# Notebook: a nanobody against a staphylococcal transcriptional regulator

The target is a transcriptional regulator from Staphylococcus; the sequence shown may be one domain of it.

Target sequence: MDSQSIFNHLTAIYRPYTKFFQPVFEEFDVYPAQWLVLKDIAQNAPTTLVQISKRRAIEKPTTRKILKVLSDKSLLTIELGEDKREKLLSFSEKGQQLYGAINTRICDVQDKIIENTGLSDDELNYAIQVIQKIHEQIINMEE

The site is mostly helical, with a short loop at Ala45 and Pro46. It mixes acids (Glu93, Asp108, Asp111, Asp121), polar side chains (Gln43, Gln96, Asn103), and a few less polar spots such as Tyr99 and Cys107.

The binder is a nanobody, numbered sequentially along the chain.

Starting binder: QVQLVESGGGLVQPGRSLRLSCAASGYNIRYANVAWYRQAPGKQRELVASIRGEDKTKYADSVKGRFTISRDNGKNTVYLQMNSLKPEDTAVYYCNVDGTSYWGQGTQVTVSS

This is the structural model for those sequences.
Amino acid sequence: MDSQSIFNHLTAIYRPYTKFFQPVFEEFDVYPAQWLVLKDIAQNAPTTLVQISKRRAIEKPTTRKILKVLSDKSLLTIELGEDKREKLLSFSEKGQQLYGAINTRICDVQDKIIENTGLSDDELNYAIQVIQKIHEQIINMEE
Amino acid sequence: QVQLVESGGGLVQPGRSLRLSCAASGYNIRYANVAWYRQAPGKQRELVASIRGEDKTKYADSVKGRFTISRDNGKNTVYLQMNSLKPEDTAVYYCNVDGTSYWGQGTQVTVSS
């Protein structure tokens, strides 16, 4: 088994996998870029526009437009840090509800994909360990 | 802002039961996918049980039929009822909400004669 085969399979999975989520995004009136920002906020709140832009590799003007759309939909709460004059972003209750609903639908898709494979818990746990180890090696090489 | 506090662990004999609690603040569990994970020394953290949506539950094969996840939205608290405990269930148990990076300190469960 060669190294190219592992990466060929990883890349071949990504696009078919993500296409299952387009109906979910349409149902909730959310674009993929907006979802990436919502997910970043879920994982990092309280956070700032600059931090989101950096982590997601989305330019600041684009990030600002996305955050404005989310704010106009009442999905965010904003607090001001007097000392830093930065806007700290977190979910409103409505934002948390939307994120959770989308995340639930994503989890349902993931569960169906995995259940239909017939893979055991042991096989899945070994696969996770393999992927985590490769991911960690890649991150370490970026140093 | 978000805090998760696990409790209810302890030392028990095989075959006994424990009920774990995860109290959340700053995050509304009503709308969340909430999960229990466990980590034994020297091992990876593994999924034990999850609850989401209209109480759709999922369990790891190793605990199916013995453990029950539930939640009380009024108390913003998630529970794990652990029956017929085995030495293999010995671990620190953590709760998590929506796959976020928020984790508590966990609660130790030790099953030993």

At the start, Arg52, Lys56 and Lys58 in CDR2 form salt bridges with target acids, while CDR1 and CDR3 lie against the helices. Every structure and outcome here is computed by a model; no assay has measured any of it. Each round changes the running best.

## Round 1

Mutations: Y27D and N28D, both in CDR1. Tyr27 packs against target Gln96; Asn28 only grazes Glu93 and Gln96.

Mutant: Y27D, N28D; predicted classification: affinity-reducing. The running best stays. The model finds no confident placement for either new residue. Two added negative charges near Glu93 probably repel it, though the pair cannot be separated.

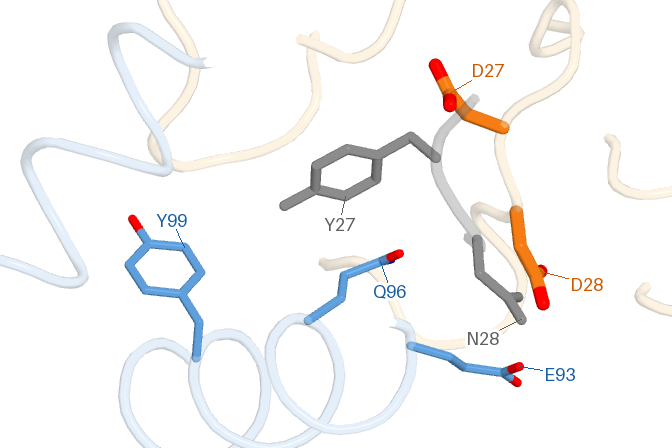
Y27D and N28D near target Glu93, Gln96 and Tyr99, laid onto the earlier pose: old side chains gray, new ones orange, target residues blue. The close-ups each come from a single predicted structure, whose polar contacts are dashed; the description keeps to bonds found in a majority of the models.

## Round 2

Mutations: Y27F in CDR1, K56Q in CDR2 and D98Y in CDR3. Tyr27 packs on Gln96, Lys56 forms a salt bridge with Asp108, and Asp98 rests against Tyr99.

Predicted binding affinity following Y27F, K56Q and D98Y turns out much lower. The running best stays, and the variant has no reliable pose. Neutral Gln56 cannot replace the lysine's charge pairing, which may contribute; the three effects remain tangled.

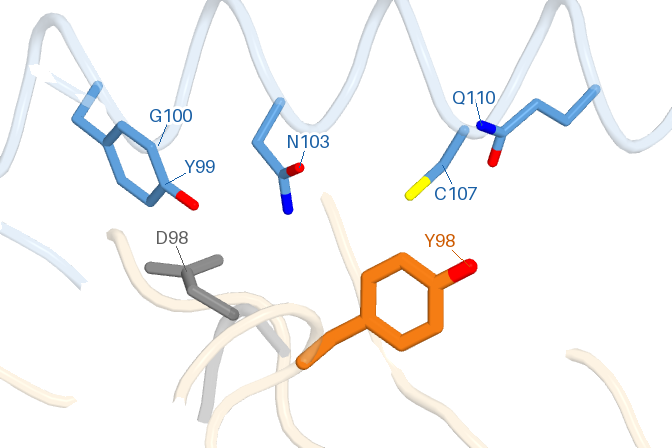
D98Y laid onto the earlier pose, with target Tyr99, Gly100, Asn103, Cys107 and Gln110.

## Round 3

Mutations: N28T in CDR1, R52S in CDR2 and D98T in CDR3. Asn28 touches the target lightly and Asp98 packs on Tyr99. Arg52 does more, packing on Thr104 and Cys107 and forming salt bridges with Asp108 and Asp111.

Predicted binding to the target after N28T, R52S and D98T: much reduced, tentatively. The running best stays; again no pose is trustworthy. Serine is short and uncharged, so losing the arginine's salt bridges is a likely contributor, but not an isolated cause.

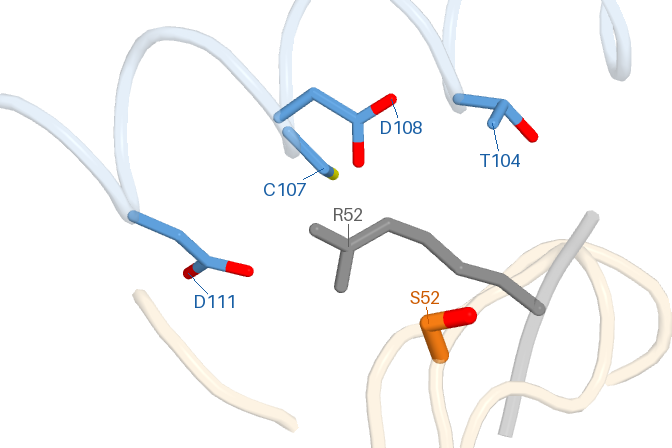
R52S beside target Thr104, Cys107, Asp108 and Asp111.

## Round 4

Mutation: T100Y, in CDR3. Thr100 packs against target Ala42.

Mutant: T100Y; predicted classification: affinity-enhancing. This becomes the running best. Tyr100 now packs on Gln43, and neighboring Ser101 gains hydrogen bonds to Gln43 and Asn44. The larger aromatic side chain probably covers more of this surface.

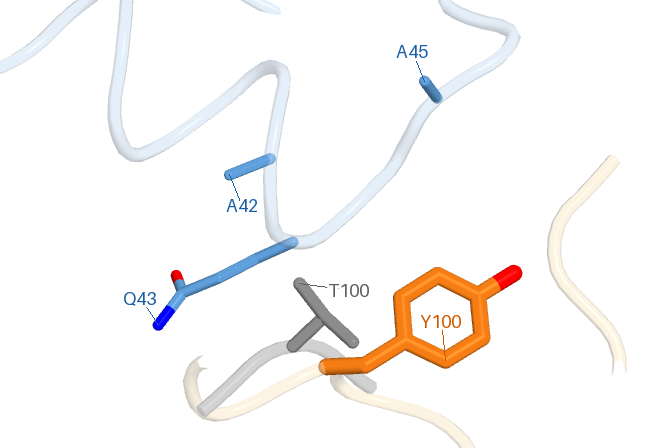
T100Y beside target Ala42, Gln43 and Ala45.

## Round 5

Mutations: Y31D in CDR1 and G99Y in CDR3. Tyr31 hydrogen-bonds to Glu93 and packs on Glu93, Gln96 and Gln97. Gly99 scarcely meets Gln43.

Predicted binding affinity following Y31D and G99Y turns out much lower. The running best stays, with no dependable pose for the variant. Asp31 would lose the aromatic ring and put a negative charge near Glu93, a plausible part of the problem.

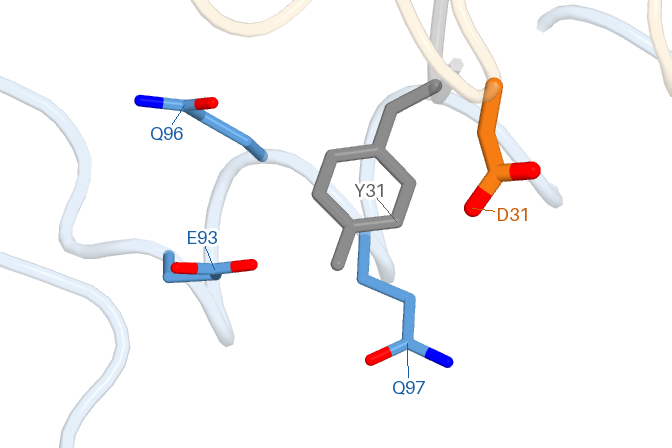
Y31D laid onto the earlier pose, near target Glu93, Gln96 and Gln97.

## Round 6

Mutation: G99N, in CDR3. Gly99 has only slight contact with target Gln43.

Predicted binding to the target after G99N: much reduced, tentatively. The running best stays. The binder adopts a different pose, in which Asn99 has no lasting target contact. Asparagine's extra bulk may disfavor the earlier arrangement, but the contacts do not show why.

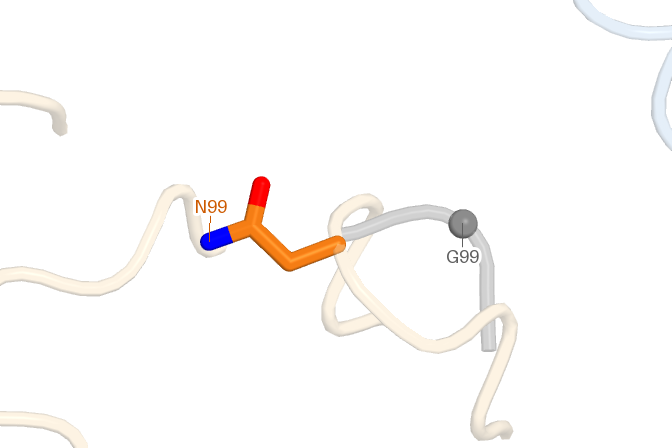
G99N in the new pose with the old binder laid onto it; no target residue is close enough to be drawn.

## Round 7

Mutations: Y31T in CDR1, K56N in CDR2 and G99E in CDR3. Tyr31 contacts Glu93, Gln96 and Gln97; Lys56 pairs with Asp108; Gly99 lightly touches Gln43.

Mutant: Y31T, K56N, G99E; predicted classification: strongly affinity-reducing. The running best stays, as the model cannot place the variant confidently. Threonine lacks tyrosine's ring and asparagine lacks lysine's charge; either loss could matter.

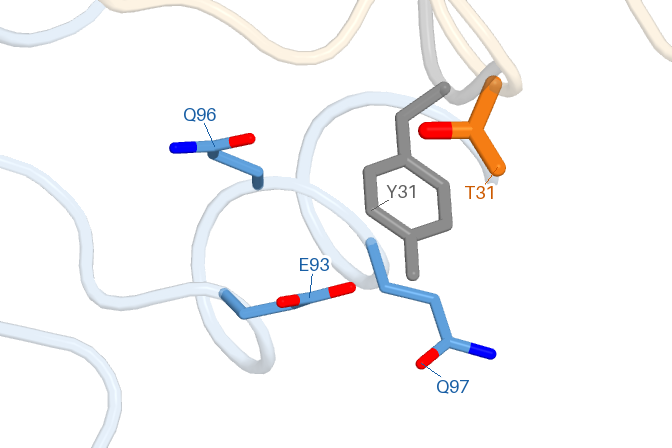
Y31T laid onto the earlier pose, near target Glu93, Gln96 and Gln97.

## Round 8

Mutations: A32F in CDR1 and R52K in CDR2. Ala32 has no steady target contact. Arg52 packs on Thr104, Cys107 and Asp108, with salt bridges to Asp108 and Asp111.

Predicted binding affinity following A32F and R52K turns out higher. Both mutations carry forward in the new running best. Phe32 packs on Gln96 and Tyr99, while Lys52 keeps only the Asp111 salt bridge. Tyr27 gains contacts at Ile41 and Ala42, but Lys58 and Asp61 lose theirs. The new aromatic packing may outweigh those losses.

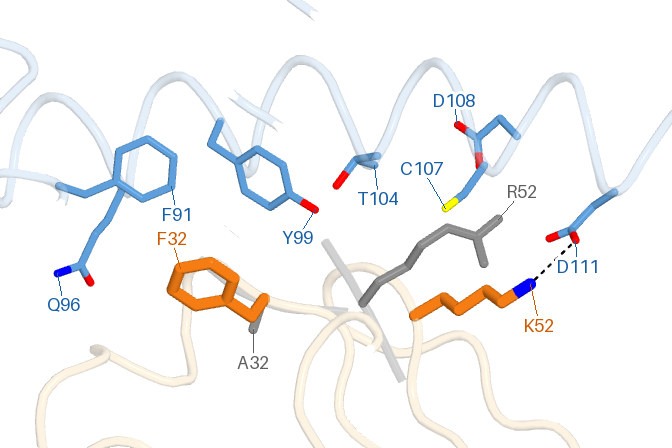
A32F and R52K among target Phe91, Gln96, Tyr99, Thr104, Cys107, Asp108 and Asp111.

## Round 9

Mutations: Y31D in CDR1 and K56V in CDR2. Tyr31 still contacts Glu93, Gln96 and Gln97; Lys56 now forms a salt bridge with Asp111.

Predicted binding to the target after Y31D and K56V: much reduced, tentatively. The running best stays, and no convincing pose emerges. Both changes make the binder's charge less positive beside an acidic surface, which probably hurts.

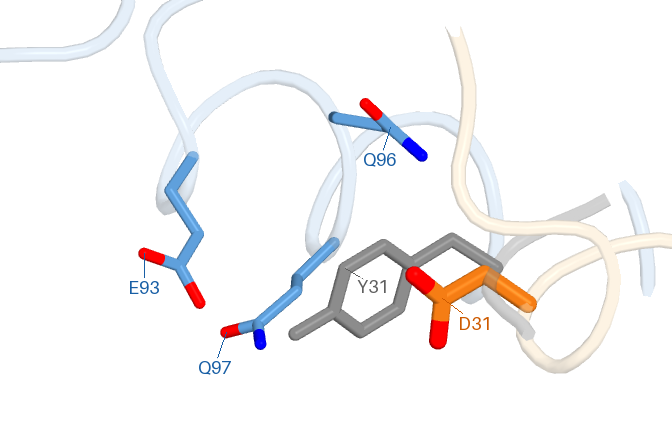
Y31D near target Glu93, Gln96 and Gln97.

## Round 10

Mutations: D98I, G99N and Y102R, all in CDR3. Asp98 packs on Tyr99 and hydrogen-bonds to Asn103; Gly99 brushes Gln43; Tyr102 has no steady target contact.

Mutant: D98I, G99N, Y102R; predicted classification: affinity-enhancing. All three carry forward. Arg102 hydrogen-bonds to the backbone of Asn44, Ala45 and Pro46, and Asn99 packs on Gln43. Ile98 has no steady contact, and Lys52 loses its salt bridge with Asp111. Arginine's long polar side chain may help hold the loop, but the gain belongs to the set.

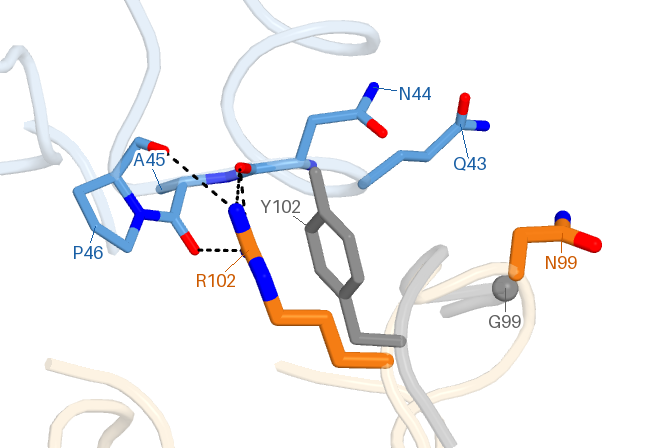
G99N and Y102R beside target Gln43, Asn44, Ala45 and Pro46.

## Round 11

Mutations: Y27F in CDR1 and Y100H in CDR3. Tyr27 hydrogen-bonds to the backbone of Ile41 and Ala42 and packs on Ala42. Tyr100 packs on Gln43 and Asn44 and hydrogen-bonds to the backbone of Ala45.

Predicted binding affinity following Y27F and Y100H turns out higher. Both carry forward. The pose shifts: Phe27 barely meets Gln96, while His100 packs on Ala42, Gln43 and Tyr99 and hydrogen-bonds to Tyr99. Val2 gains contact with Ala45, and Tyr31 with Gln97. Histidine, smaller but still aromatic and polar, seems to suit this pocket.

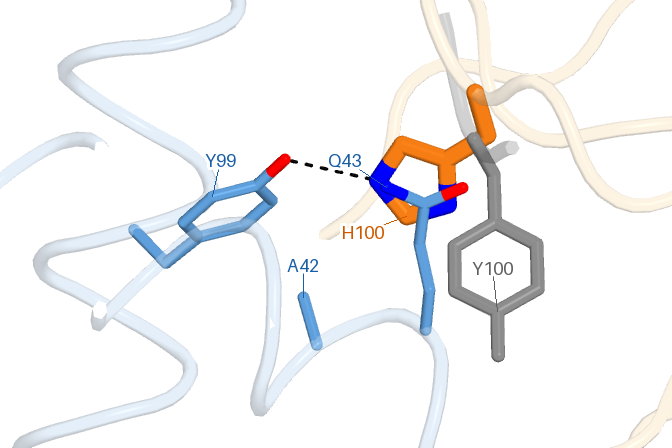
Y100H in the new pose, with the old binder laid onto it and target Ala42, Gln43 and Tyr99.

## Round 12

Mutation: I98D, in CDR3. Ile98 now packs on target Cys107, and its backbone hydrogen-bonds to Asn103.

Predicted binding to the target after I98D: much reduced, tentatively. The running best stays. Asp98 turns to Tyr99, packing and hydrogen-bonding there. The pose shifts, Val2 loses Ala45, and Tyr31 loses its hydrogen bond to Gln97, despite new salt bridges from Lys56 and Lys58. A charged side chain probably suits the spot beside Cys107 less well than a greasy one.

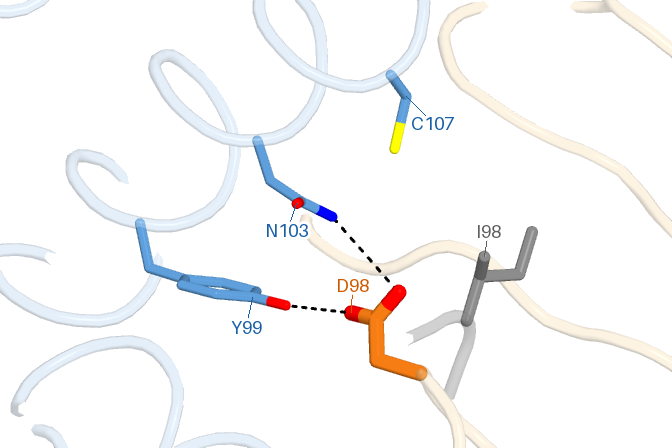
I98D beside target Tyr99, Asn103 and Cys107.

## Round 13

Mutations: F32Q in CDR1, K58S in CDR2 and R102L in CDR3. Phe32 packs on Gln96 and Tyr99, Lys58 forms a salt bridge with Asp111, and Arg102 hydrogen-bonds to Asn44 and the backbone of Gln43.

Mutant: F32Q, K58S, R102L; predicted classification: strongly affinity-reducing. The running best stays, with no credible pose for the variant. Aromatic, charged and polar contacts are all put at risk together, so no single loss can be blamed.

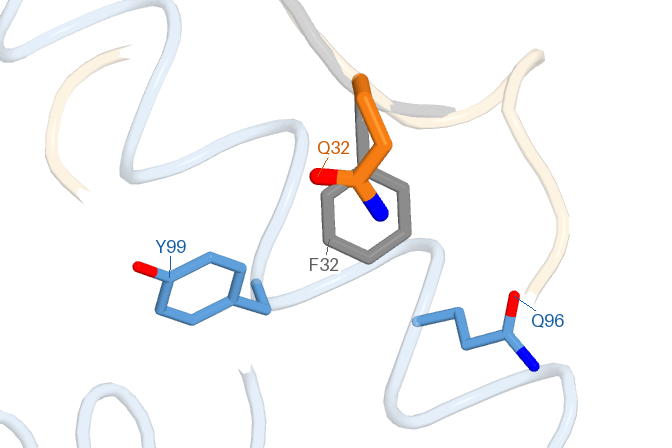
F32Q laid onto the earlier pose, near target Gln96 and Tyr99.

## Round 14

Mutations: K52R in CDR2 and H100R in CDR3. Lys52 forms salt bridges with Asp108 and Asp111. His100 packs on Ala42, Gln43 and Tyr99 and hydrogen-bonds to Tyr99.

Predicted binding affinity following K52R and H100R turns out much lower. The running best stays. Arg52 retains both salt bridges and adds packing on Cys107, but Arg100 only skims Ala42 and Gln43. The pose shifts and Val2 loses Ala45. Losing the aromatic ring at 100 is the likelier cause, though not proven.

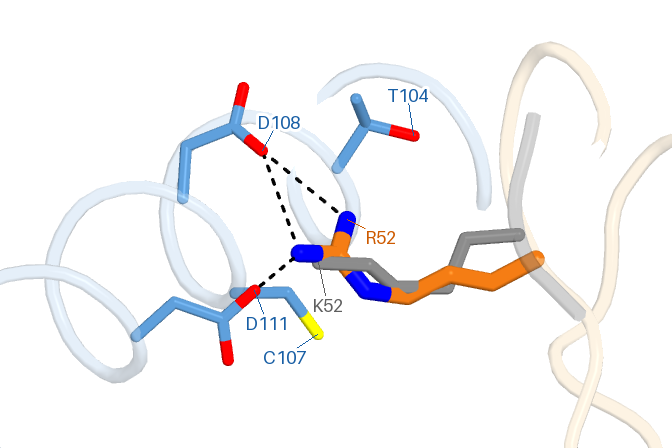
K52R beside target Thr104, Cys107, Asp108 and Asp111.

## Round 15

Mutations: N28L and Y31A, both in CDR1. Asn28 makes a backbone hydrogen bond to Gln96. Tyr31 hydrogen-bonds to Glu93 and Gln97 and packs on both, as well as on Gln96.

Predicted binding to the target after N28L and Y31A: reduced, tentatively. The running best stays. Leu28 keeps the backbone bond and adds packing on Glu93 and Gln96; Ala31 retains only packing on Gln96. The lost tyrosine contacts probably outweigh leucine's gain.

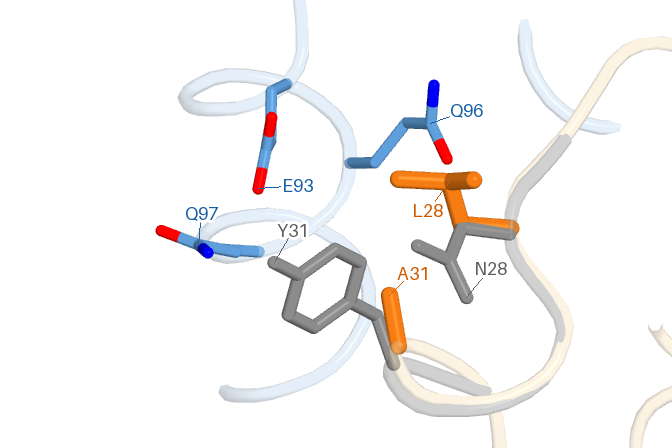
N28L and Y31A near target Glu93, Gln96 and Gln97.

## Round 16

Mutations: F27Y and N33D, both in CDR1. Phe27 barely touches Gln96. Asn33 hydrogen-bonds to Asn103 and Thr104 and packs on Thr104.

Mutant: F27Y, N33D; predicted classification: affinity-reducing. The running best stays. Tyr27 gains hydrogen bonds to the backbone of Ile41 and Phe91, plus packing. Asp33 keeps only the Thr104 hydrogen bond, and Lys58 loses Asp111. A new negative charge on an acidic site may be unfavorable, but the contacts leave the balance unclear.

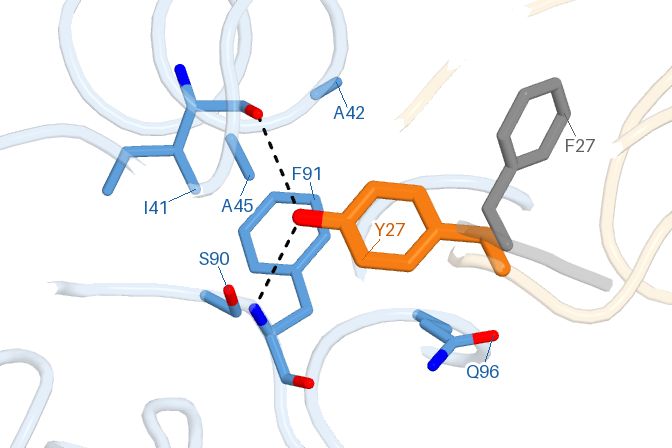
F27Y beside target Ile41, Ala42, Ala45, Ser90, Phe91 and Gln96.

## Round 17

Mutations: Y31R in CDR1 and I98V in CDR3. Tyr31 contacts Glu93, Gln96 and Gln97; Ile98 packs on Cys107 and makes a backbone hydrogen bond to Asn103.

Predicted binding affinity following Y31R and I98V turns out much lower. The running best stays, and the variant lacks a confident pose. Arginine's charge might be expected to suit Glu93, so the loss of tyrosine's ring may matter more; the contacts cannot settle it.

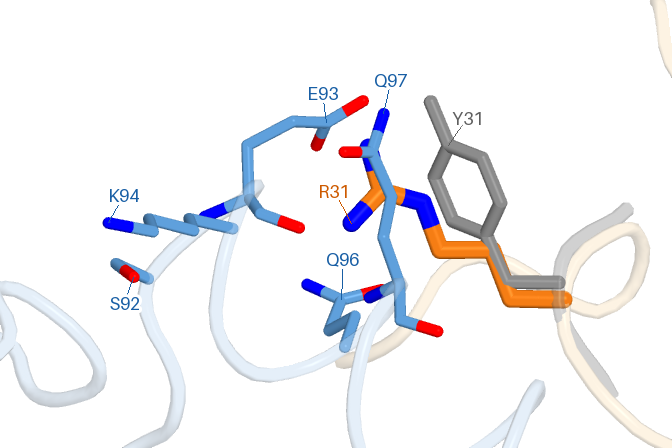
Y31R laid onto the earlier pose, near target Ser92, Glu93, Lys94, Gln96 and Gln97.

## The final design

The overall best is the round 11 design, predicted to bind far better than the start. It carries Y27F, A32F, R52K, D98I, G99N, T100H and Y102R.

Final binder: QVQLVESGGGLVQPGRSLRLSCAASGFNIRYFNVAWYRQAPGKQRELVASIKGEDKTKYADSVKGRFTISRDNGKNTVYLQMNSLKPEDTAVYYCNVINHSRWGQGTQVTVSS

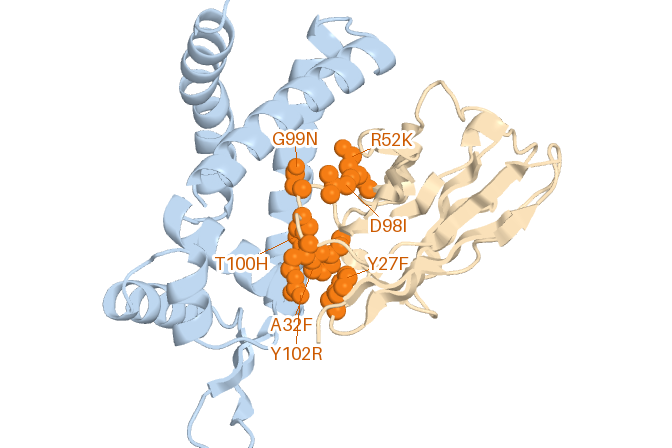
The whole final complex, target pale blue and binder pale orange, with side chains that differ from the start shown as orange spheres.

## What this target wants from a binder

The predictions favor an aromatic, hydrogen-bonding residue at binder position 31, against Glu93, Gln96 and Gln97. Tyrosine stays in every running best, and aspartate, threonine, alanine and arginine all accompany losses, though never alone. Phenylalanine at 32 appears to suit Gln96 and Tyr99, again without an isolated test.

In CDR2, the predictions favor positive charge facing Asp108 and Asp111. Lysine at 52 works in the final design; arginine also makes these salt bridges, so its failure in round 14 need not lie there. Keeping lysine at 56 and 58 looks prudent, since their neutral replacements appear only in losing combinations.

In CDR3, isoleucine at 98 is favored over aspartate near Cys107 in the final context, the clearest single-change lesson there. At 100, tyrosine beats threonine on its own; histidine then does well alongside Y27F, while arginine fares badly alongside K52R. Arginine at 102 offers polar reach to Gln43 and Asn44. Asparagine at 99 depends on context: harmful alone in round 6, yet part of a winning set in round 10.

What to avoid, on these predictions, is extra negative charge in CDR1 and the loss of Tyr31's ring. More contacts do not guarantee a better design: round 16 gains several and still falls short.